User: The target is a 4'-phosphopantetheinyl transferase family protein from Capnocytophaga granulosa.

Target sequence: GIDIERCTPRILRLAPRFTPWQAPPDMDELTQIQAYTQLWTIKEALYKIANQPSVRFYEDLQIPHFQALAPHQQALIIHPEGDKVYEVQSFFWEGYIWSMTSEK

Starting nanobody, numbered sequentially along the chain: EVQLVESGGGVVQPGGSLRLSCAASGSVSGVLLMAWYRQAPGKQRELVALILSDGRAKSADSVKGRFTISRVNAKDTVYLQMNSLRPEDTALYYCYMVRQAGGKPYEYWGQGTLVTVSS

This is the structural model for those sequences.
């Protein structure tokens, strides 16, 4: 899956609804907006590849040890039959972020 | 499999225009993103413009107002309209595509078409 979003401050208001991750207290606001936007694009990309209406956005789409602004990291989709791990690549360009997922 | 073929490059004077085309050969479904990149001698490849499957498009700030990416809905073809060309736009221009098949993204690069802007 793939998702792209423009970085806007609105993501900060949405963050508690889609992730338990909290930005470190010393992270500046522009970086926080980028980090939460990245996280959202990863979750959206996972949601699209899961392609099931029963998938819970907050609970089932996980990025363990999320590393803000890292270009590569791992994510997973929680399944009762066994979690599936995905490689994630994120791209940062002129106020936009997009993330792509691939199966390992 | 899918191959991307660019055309429309050439030599043009400053202030001139060119229109680049990129066509996919073969059957293509699941396209997520198409883009143009460029690489000038001695520099890193840079993203020039992108267009998503839903039609949202953006050109790089360095070419904003001069370059426009577009896609035909009958598809598999993307264009880059380049106006008010400058010598610093001289580069090899690459078509790029991401498609999703079987839950996996696949990336495709064209061979490139050379644009030279000189007086």
């Amino acid at each position: 899956g793939i998702d792209i979003e423009r970085c806007t401050p609105r993501i900060l208001r949405l963050a508690p609804r889609f992730t338990p991750w909290q930005a470190p207290p010393d992270m500046d606001e522009l970086t926080q907006i980028q980090a939460y936007t990245q996280l959202w694009t990863i979750k959206e990309a996972l949601y699209k590849i899961a392609n099931q209406p029963s998938v819970r956005f907050y609970e089932d789409l996980q990025i363990p040890h999320f590393q803000a602004l890292a270009p590569h990291q791992q994510a997973l989709i929680i399944h009762p039959e066994g979690d599936k791990v995905y490689e994630v690549q994120s791209f940062f360009w002129e106020g936009y972020i997009w993330s792509m997922t691939s199966e390992k | 499999e899918v191959q991307l073929v660019e055309s429309g490059g050439g030599v043009v004077q400053p202030g001139g225009s060119l229109r680049l085309s990129c066509a996919a050969s073969g059957s293509v479904s699941g396209v997520l993103l198409m883009a143009w990149y460029r690489q000038a001698p001695g520099k890193q490849r840079e993203l020039v413009a992108l267009i998503l499957s839903d039609g949202r498009a953006k050109s790089a700030d360095s070419v904003k107002g001069r370059f426009t990416i577009s896609r035909v809905n009958a598809k598999d073809t993307v264009y880059l309209q380049m106006n008010s060309l400058r010598p610093e736009d001289t580069a090899l221009y690459y078509c790029y595509m991401v498609r999703q098949a079987g839950g996996k993204p696949y990336e495709y690069w064209g061979q490139g078409t050379l644009v030279t802007v000189s007086s």

All structures and binding changes here are computed predictions, not laboratory measurements.

Is Q100F likely to make the binder stickier toward the target?

Advisor: No, it is predicted to be far less sticky. The binder's Q100, in CDR3, hydrogen bonds to the backbone of the target's G1. With phenylalanine there, no reliable bound arrangement emerges. The ring cannot replace the amide's hydrogen bond and may be too bulky for the spot, so the starting design stays.

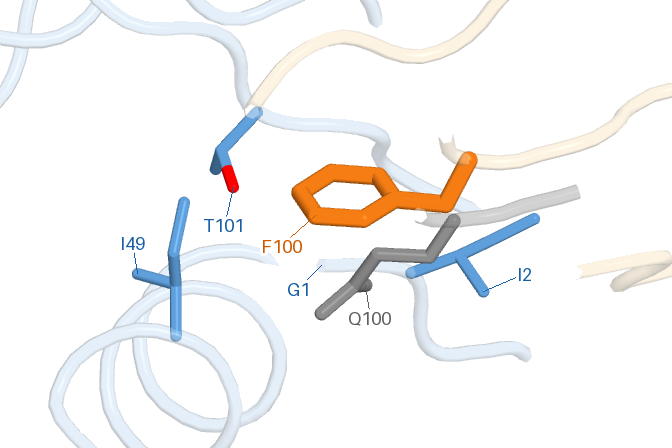
Close-up of Q100F with target G1, I2, I49 and T101, showing the old side chain in gray, the new one in orange and target residues in blue. In every panel, a dashed line is a polar contact in that particular model; the discussion ignores those that don't recur across predictions.

User: Does the S59W mutant hold on to the target more tightly?

Advisor: Seemingly not; its predicted grip loosens sharply. The binder's S59, in CDR2, only grazes the target's W93 and E94, and the mutant cannot be placed on the target with confidence. So slight a contact explains little, though tryptophan may crowd this position or disturb the binder's local shape.

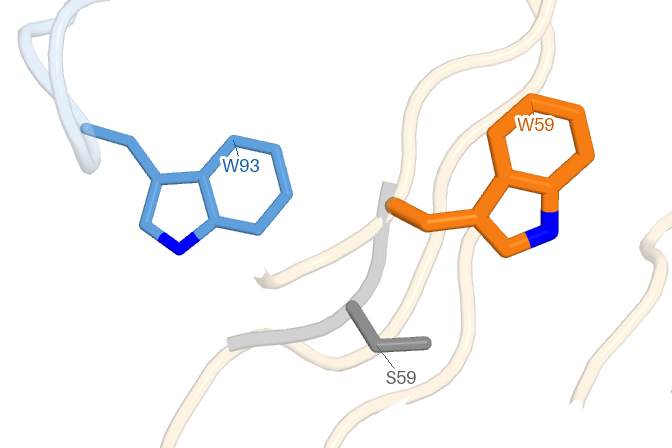
Close-up of S59W with the target's W93.

User: Assess whether S59L damages binding to the target.

Advisor: It does; predicted binding suffers badly. Leucine is smaller than tryptophan, yet again the serine's light touch on target W93 and E94 gives way to an uncertain complex. Both replacements are larger and more hydrophobic than serine, which suggests that its small size or its hydroxyl matters. The starting design remains the best so far.

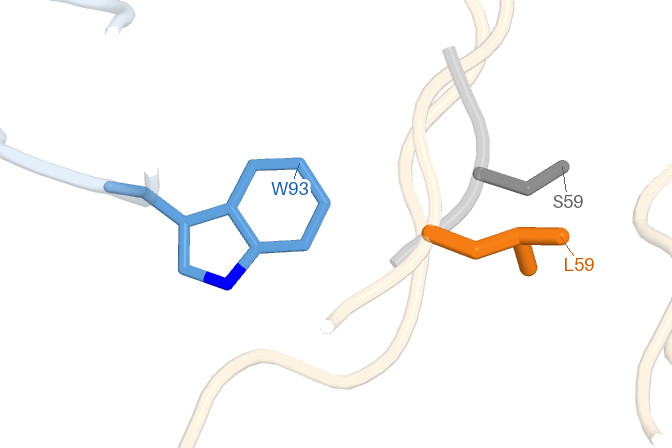
Close-up of S59L with the target's W93.

User: Is P105L likely to make the binder stickier?

Advisor: Yes, likely stickier in the prediction. In CDR3, the binder's P105 rests against only the target's S102. Leucine reaches M100, T101 and S102 on that target strand and makes a backbone hydrogen bond to S102. Its longer hydrophobic side chain plausibly covers the methionine better, and unlike proline it has a backbone NH available. The salt bridge from binder K58 to target E94 disappears, but the mutant still becomes the best design so far.

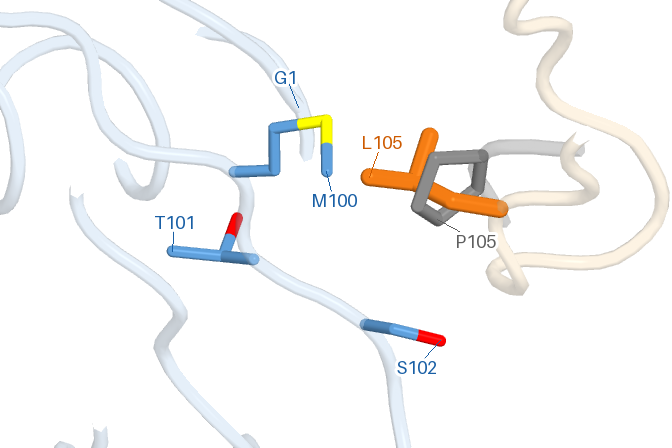
Close-up of P105L with target G1, M100, T101 and S102.

User: Does adding Y96E give a tighter hold on the target?

Advisor: Seemingly not; the modelled grip loosens. The binder's Y96, at the base of CDR3, just brushes the target's M100, while glutamate makes no lasting contact. Binder L52 picks up target I2, but L105 loses its backbone hydrogen bond to target S102. A charge may be a poor substitute for an aromatic ring beside this hydrophobic surface, so the tyrosine stays.

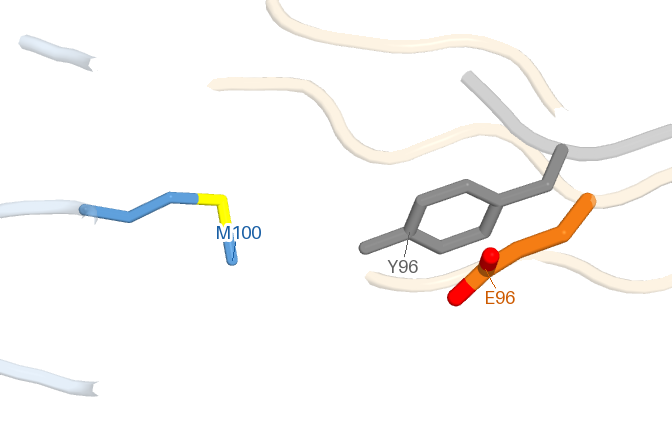
Close-up of the binder's Y96E with the target's M100.

User: Assess whether L105Y damages binding.

Advisor: It does; computed binding is much weaker than for the best design so far. Tyrosine still lies against target M100 and S102 and adds a hydrogen bond to target Q89, but it gives up leucine's contact with T101 and the backbone bond to S102. The long, rigid ring probably sits less snugly along the strand, and a new hydrogen bond does not make up for that. L105 is kept.

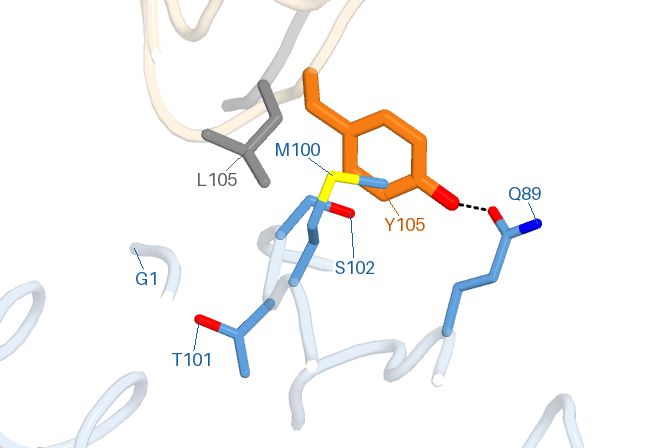
Close-up of L105Y with target G1, Q89, M100, T101 and S102.

User: Is L52W likely to make the binder stickier?

Advisor: No, it is expected to be far less sticky. The binder's L52, in CDR2, nestles against the target's I4, a pairing of two aliphatic side chains. The tryptophan mutant has no dependable docked structure. Tryptophan is also hydrophobic, so its size and shape are the likelier problem.

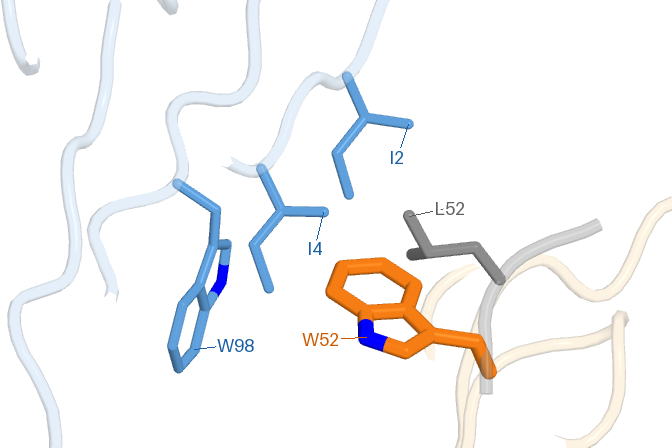
Close-up of L52W with target I2, I4 and W98.

User: Does the G102R mutant hold on more tightly?

Advisor: Seemingly not; its predicted grip stays similar. At this CDR3 position, glycine and arginine alike only skim the target's E103, and no salt bridge forms despite the opposite charges. Elsewhere, binder L52 gains contact with target I2 and L105 loses its backbone bond to target S102. Those same shifts accompany Y96E, so they alone are unlikely to explain that mutant's decline. G102R is not carried forward.

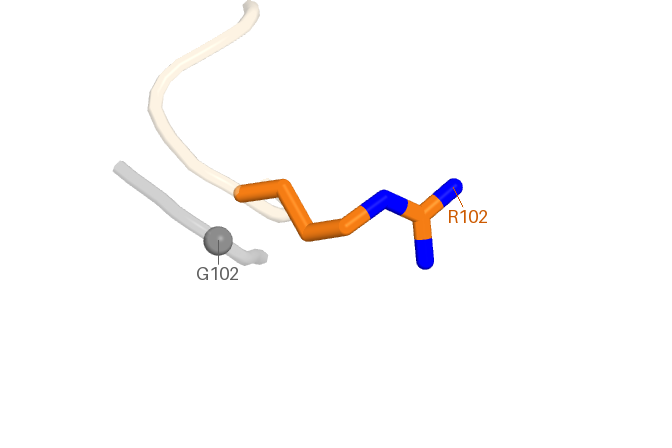
Close-up of G102R, with no target residue near enough to be drawn.

User: Assess whether L52R damages binding.

Advisor: It does; predicted binding drops steeply. Leucine's contact with target I4 is replaced by no trustworthy binding mode at all. Arginine brings a long, charged side chain to a hydrophobic contact. Together with L52W, this suggests that the site needs something both compact and nonpolar.

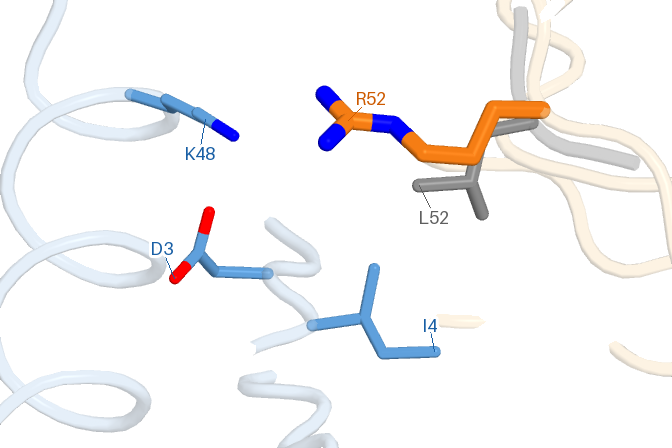
Close-up of L52R laid onto the earlier design's pose, with target D3, I4 and K48.

User: Is L50S likely to make the binder stickier?

Advisor: No, the prediction is far less sticky. The binder's L50, in CDR2, presses against the target's I4, W93 and W98, and with serine the position of the binder becomes uncertain. A short polar side chain would probably leave a gap in the middle of this hydrophobic cluster. The best design so far still carries only P105L.

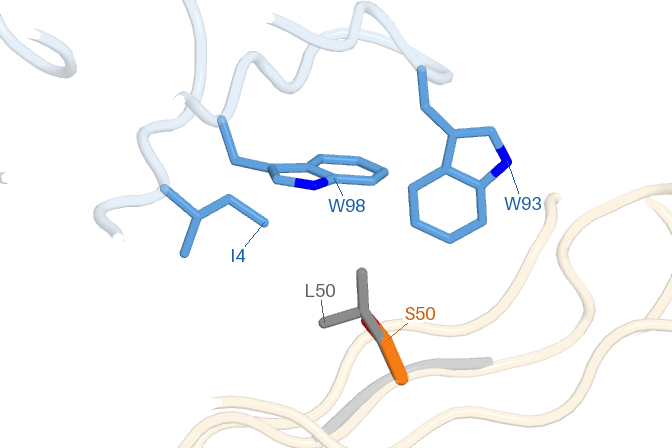
Close-up of L50S laid onto the earlier design's pose, with target I4, W93 and W98.

User: Does the L32I mutant hold on more tightly?

Advisor: Seemingly not; the computed grip is about the same. The binder's L32, in CDR1, touches the target's G1 and I2, and isoleucine keeps only the I2 contact. Hydrophobic cover for I2 appears to be what counts, and either isomer supplies it. With nothing gained, leucine stays.

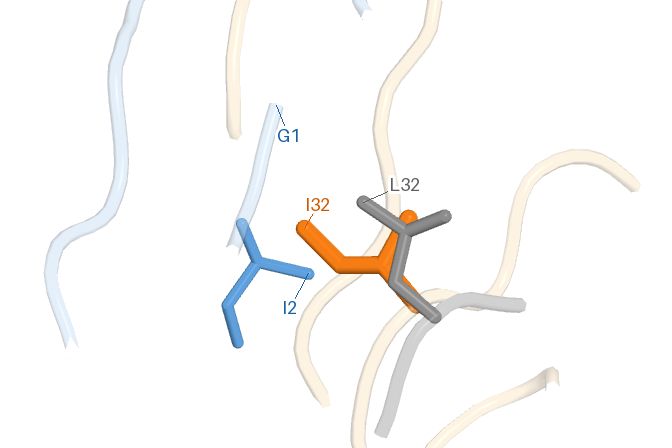
Close-up of L32I with target G1 and I2.

User: Assess whether L52I damages binding.

Advisor: It doesn't; predicted binding improves. Where leucine meets target I4, isoleucine meets both I2 and I4. It stays compact and nonpolar, and branching closer to the backbone may fit it better along the target strand. Binder R56 also gains a salt bridge to target E5, which could share in the gain, while L105 loses its backbone bond to target S102. The best design so far is now P105L/L52I.

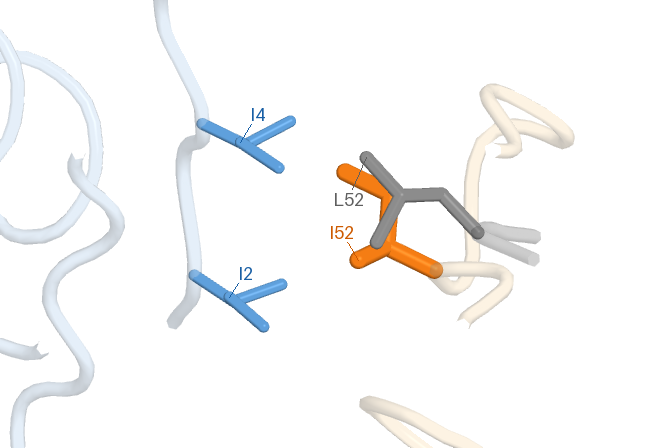
Close-up of L52I with target I2 and I4.

User: Is L32K likely to make the binder stickier?

Advisor: No, it is modelled as much less sticky. Lysine still lies against target I2, as leucine does, but the surroundings shift. Binder I52 loses target I2, and binder Q100 loses a hydrogen bond to the backbone of target T101. Binder K58 now touches target E94 and binder R56 is no longer near the like-charged target K48, but neither change compensates. Since isoleucine is tolerated here, the charge beside a hydrophobic patch is the probable cause. L32 remains.

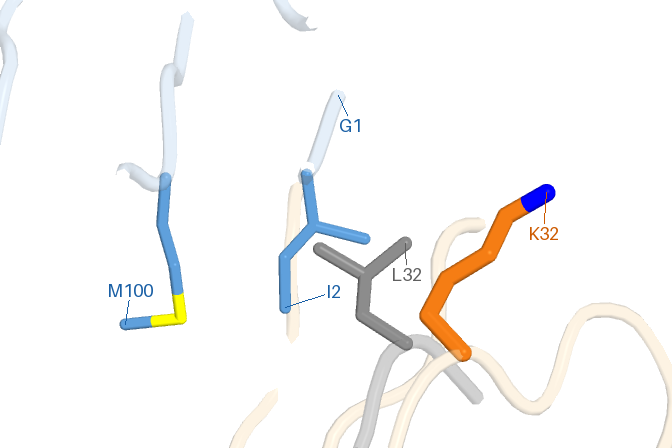
Close-up of L32K with target G1, I2 and M100.

User: Does the V98I mutant hold on more tightly?

Advisor: Seemingly not; its grip is predicted to stay similar. Valine and isoleucine at this CDR3 position both lean on the target's M100, so the extra methyl group finds no new partner. Binder D54 forms a salt bridge with target K48 but also comes near the negatively charged target D3, and the two effects may offset each other. V98 is kept.

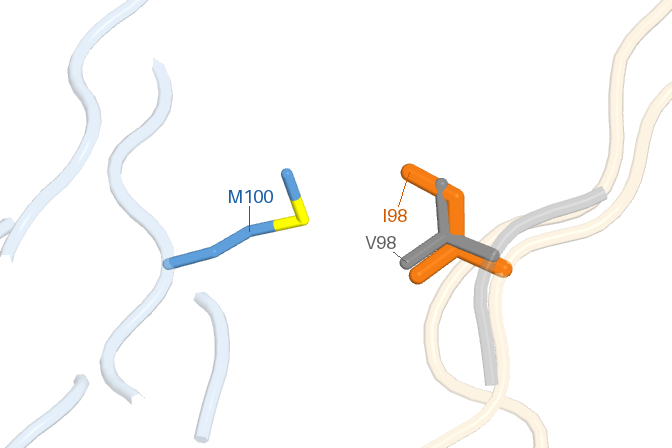
Close-up of V98I with the target's M100.

User: Assess whether G103K damages binding.

Advisor: It doesn't; predicted binding is stable. The binder's G103, in CDR3, shares a backbone-to-backbone hydrogen bond with the target's E103. Lysine rests against that residue instead, without forming a salt bridge. One modest contact seems to be traded for another, and the mutation is not adopted.

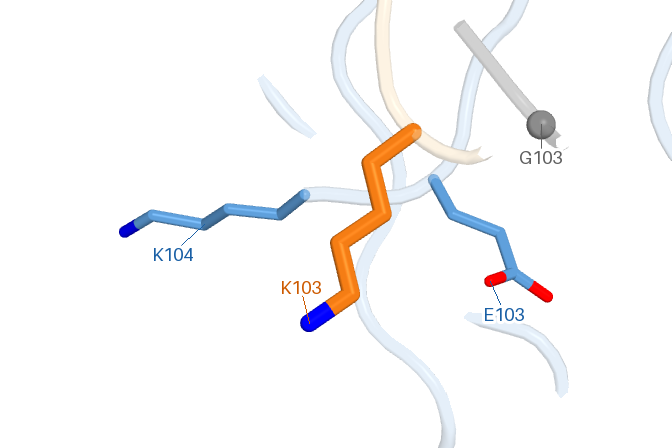
Close-up of G103K with target E103 and K104.

User: Is E107T likely to make the binder stickier?

Advisor: No, the prediction is essentially unchanged. Neither glutamate nor threonine at this CDR3 position keeps up a contact with the target, so removing the charge probably matters little. The salt bridge between binder D54 and target K48 appears again, with no clear benefit. The best design so far remains P105L/L52I.

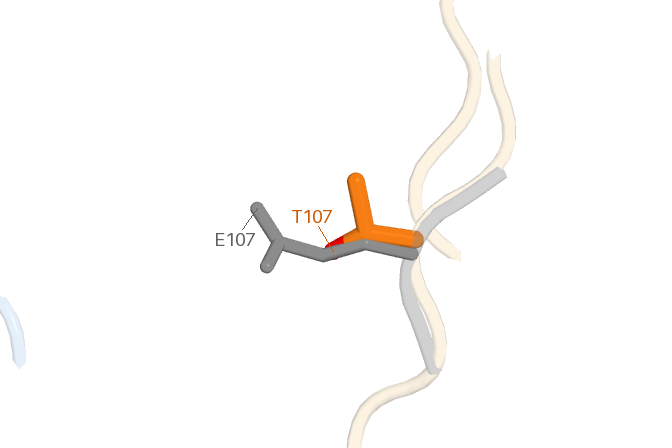
Close-up of E107T, with no target residue near enough to be drawn.

User: Does the R56G mutant hold on more tightly?

Advisor: Seemingly not; its modelled grip loosens. The binder's R56, in CDR2, forms salt bridges with the target's D3 and E5, lies against I4 and hydrogen bonds to the I4 backbone. Glycine loses all of this. Arginine's value on this acidic stretch apparently outweighs its closeness to the positive target K48, and the mutant's salt bridge from binder D54 to K48 does not cover the loss. R56 stays.

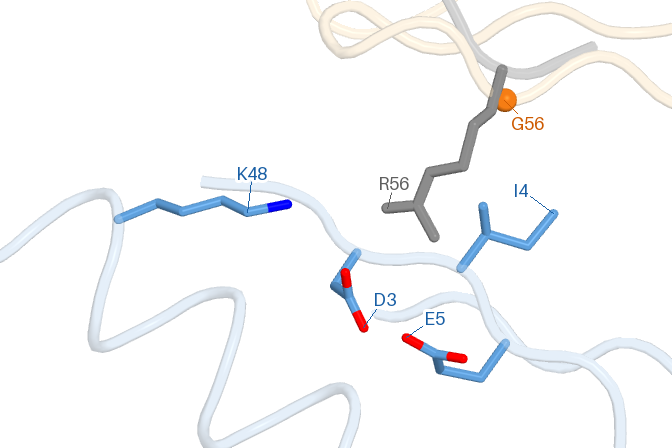
Close-up of R56G with target D3, I4, E5 and K48.

User: Assess whether K58V damages binding.

Advisor: It doesn't; computed binding improves. The binder's K58, in CDR2, lies against the target's W93 and Y96, its salt bridge to E94 having vanished with P105L. Valine keeps both aromatic contacts and adds target I4, plausibly extending the hydrophobic cluster while removing an unpaired charge. Binder L50 loses target W93, and binder D54 pairs with target K48 while nearing D3. That pairing also appears in mutants that do not improve, so the valine's own fit is the likelier explanation. K58V is carried forward.

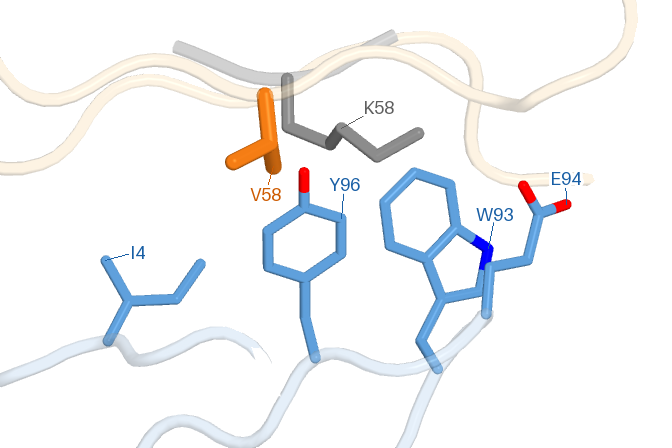
Close-up of K58V with target I4, W93, E94 and Y96.

User: Which design is best overall?

Advisor: It is L52I/K58V/P105L, which has a confidently modelled interface and is predicted to bind far better than the starting nanobody.

Final sequence: EVQLVESGGGVVQPGGSLRLSCAASGSVSGVLLMAWYRQAPGKQRELVALIISDGRAVSADSVKGRFTISRVNAKDTVYLQMNSLRPEDTALYYCYMVRQAGGKLYEYWGQGTLVTVSS

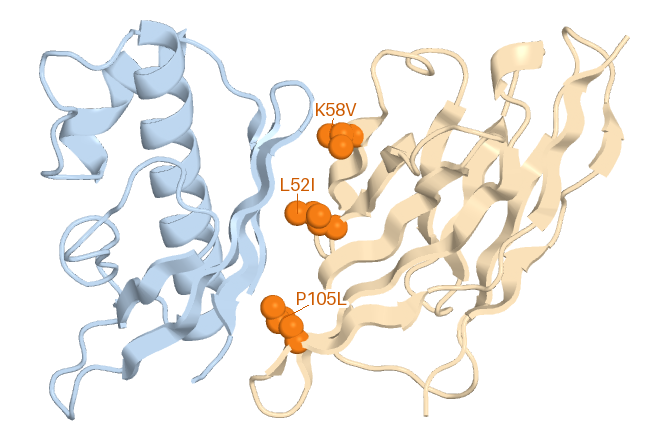
The whole final complex, with the target in pale blue, the binder in pale orange and the side chains that differ from the start as orange spheres.

User: What does this target want from a binder?

Advisor: The predictions favor medium-sized aliphatic side chains over the hydrophobic strand surface formed by the target's I2, I4, W93, Y96, W98 and M100. On the binder, that means leucine at 50, isoleucine at 52, valine at 58 and leucine at 105, with leucine or isoleucine at 32 and valine or isoleucine at 98. Binder L33, L47 and A60 also cover this surface, though they are untested.

Around that core, the predictions favor particular polar partners: binder R56 for target D3 and E5, and binder Q100 for the backbone of target G1 and T101. They also favor keeping the binder's small S59 and aromatic Y96, although both touch the target only lightly. The changes tried at binder positions 102, 103 and 107 make little difference.

The changes to avoid, on these predictions, are positive charges at binder positions 32 and 52, glutamate at 96, large aromatic rings at 52, 100 and 105, bulkier hydrophobic residues at 59, and cutting back the side chains of L50 or R56.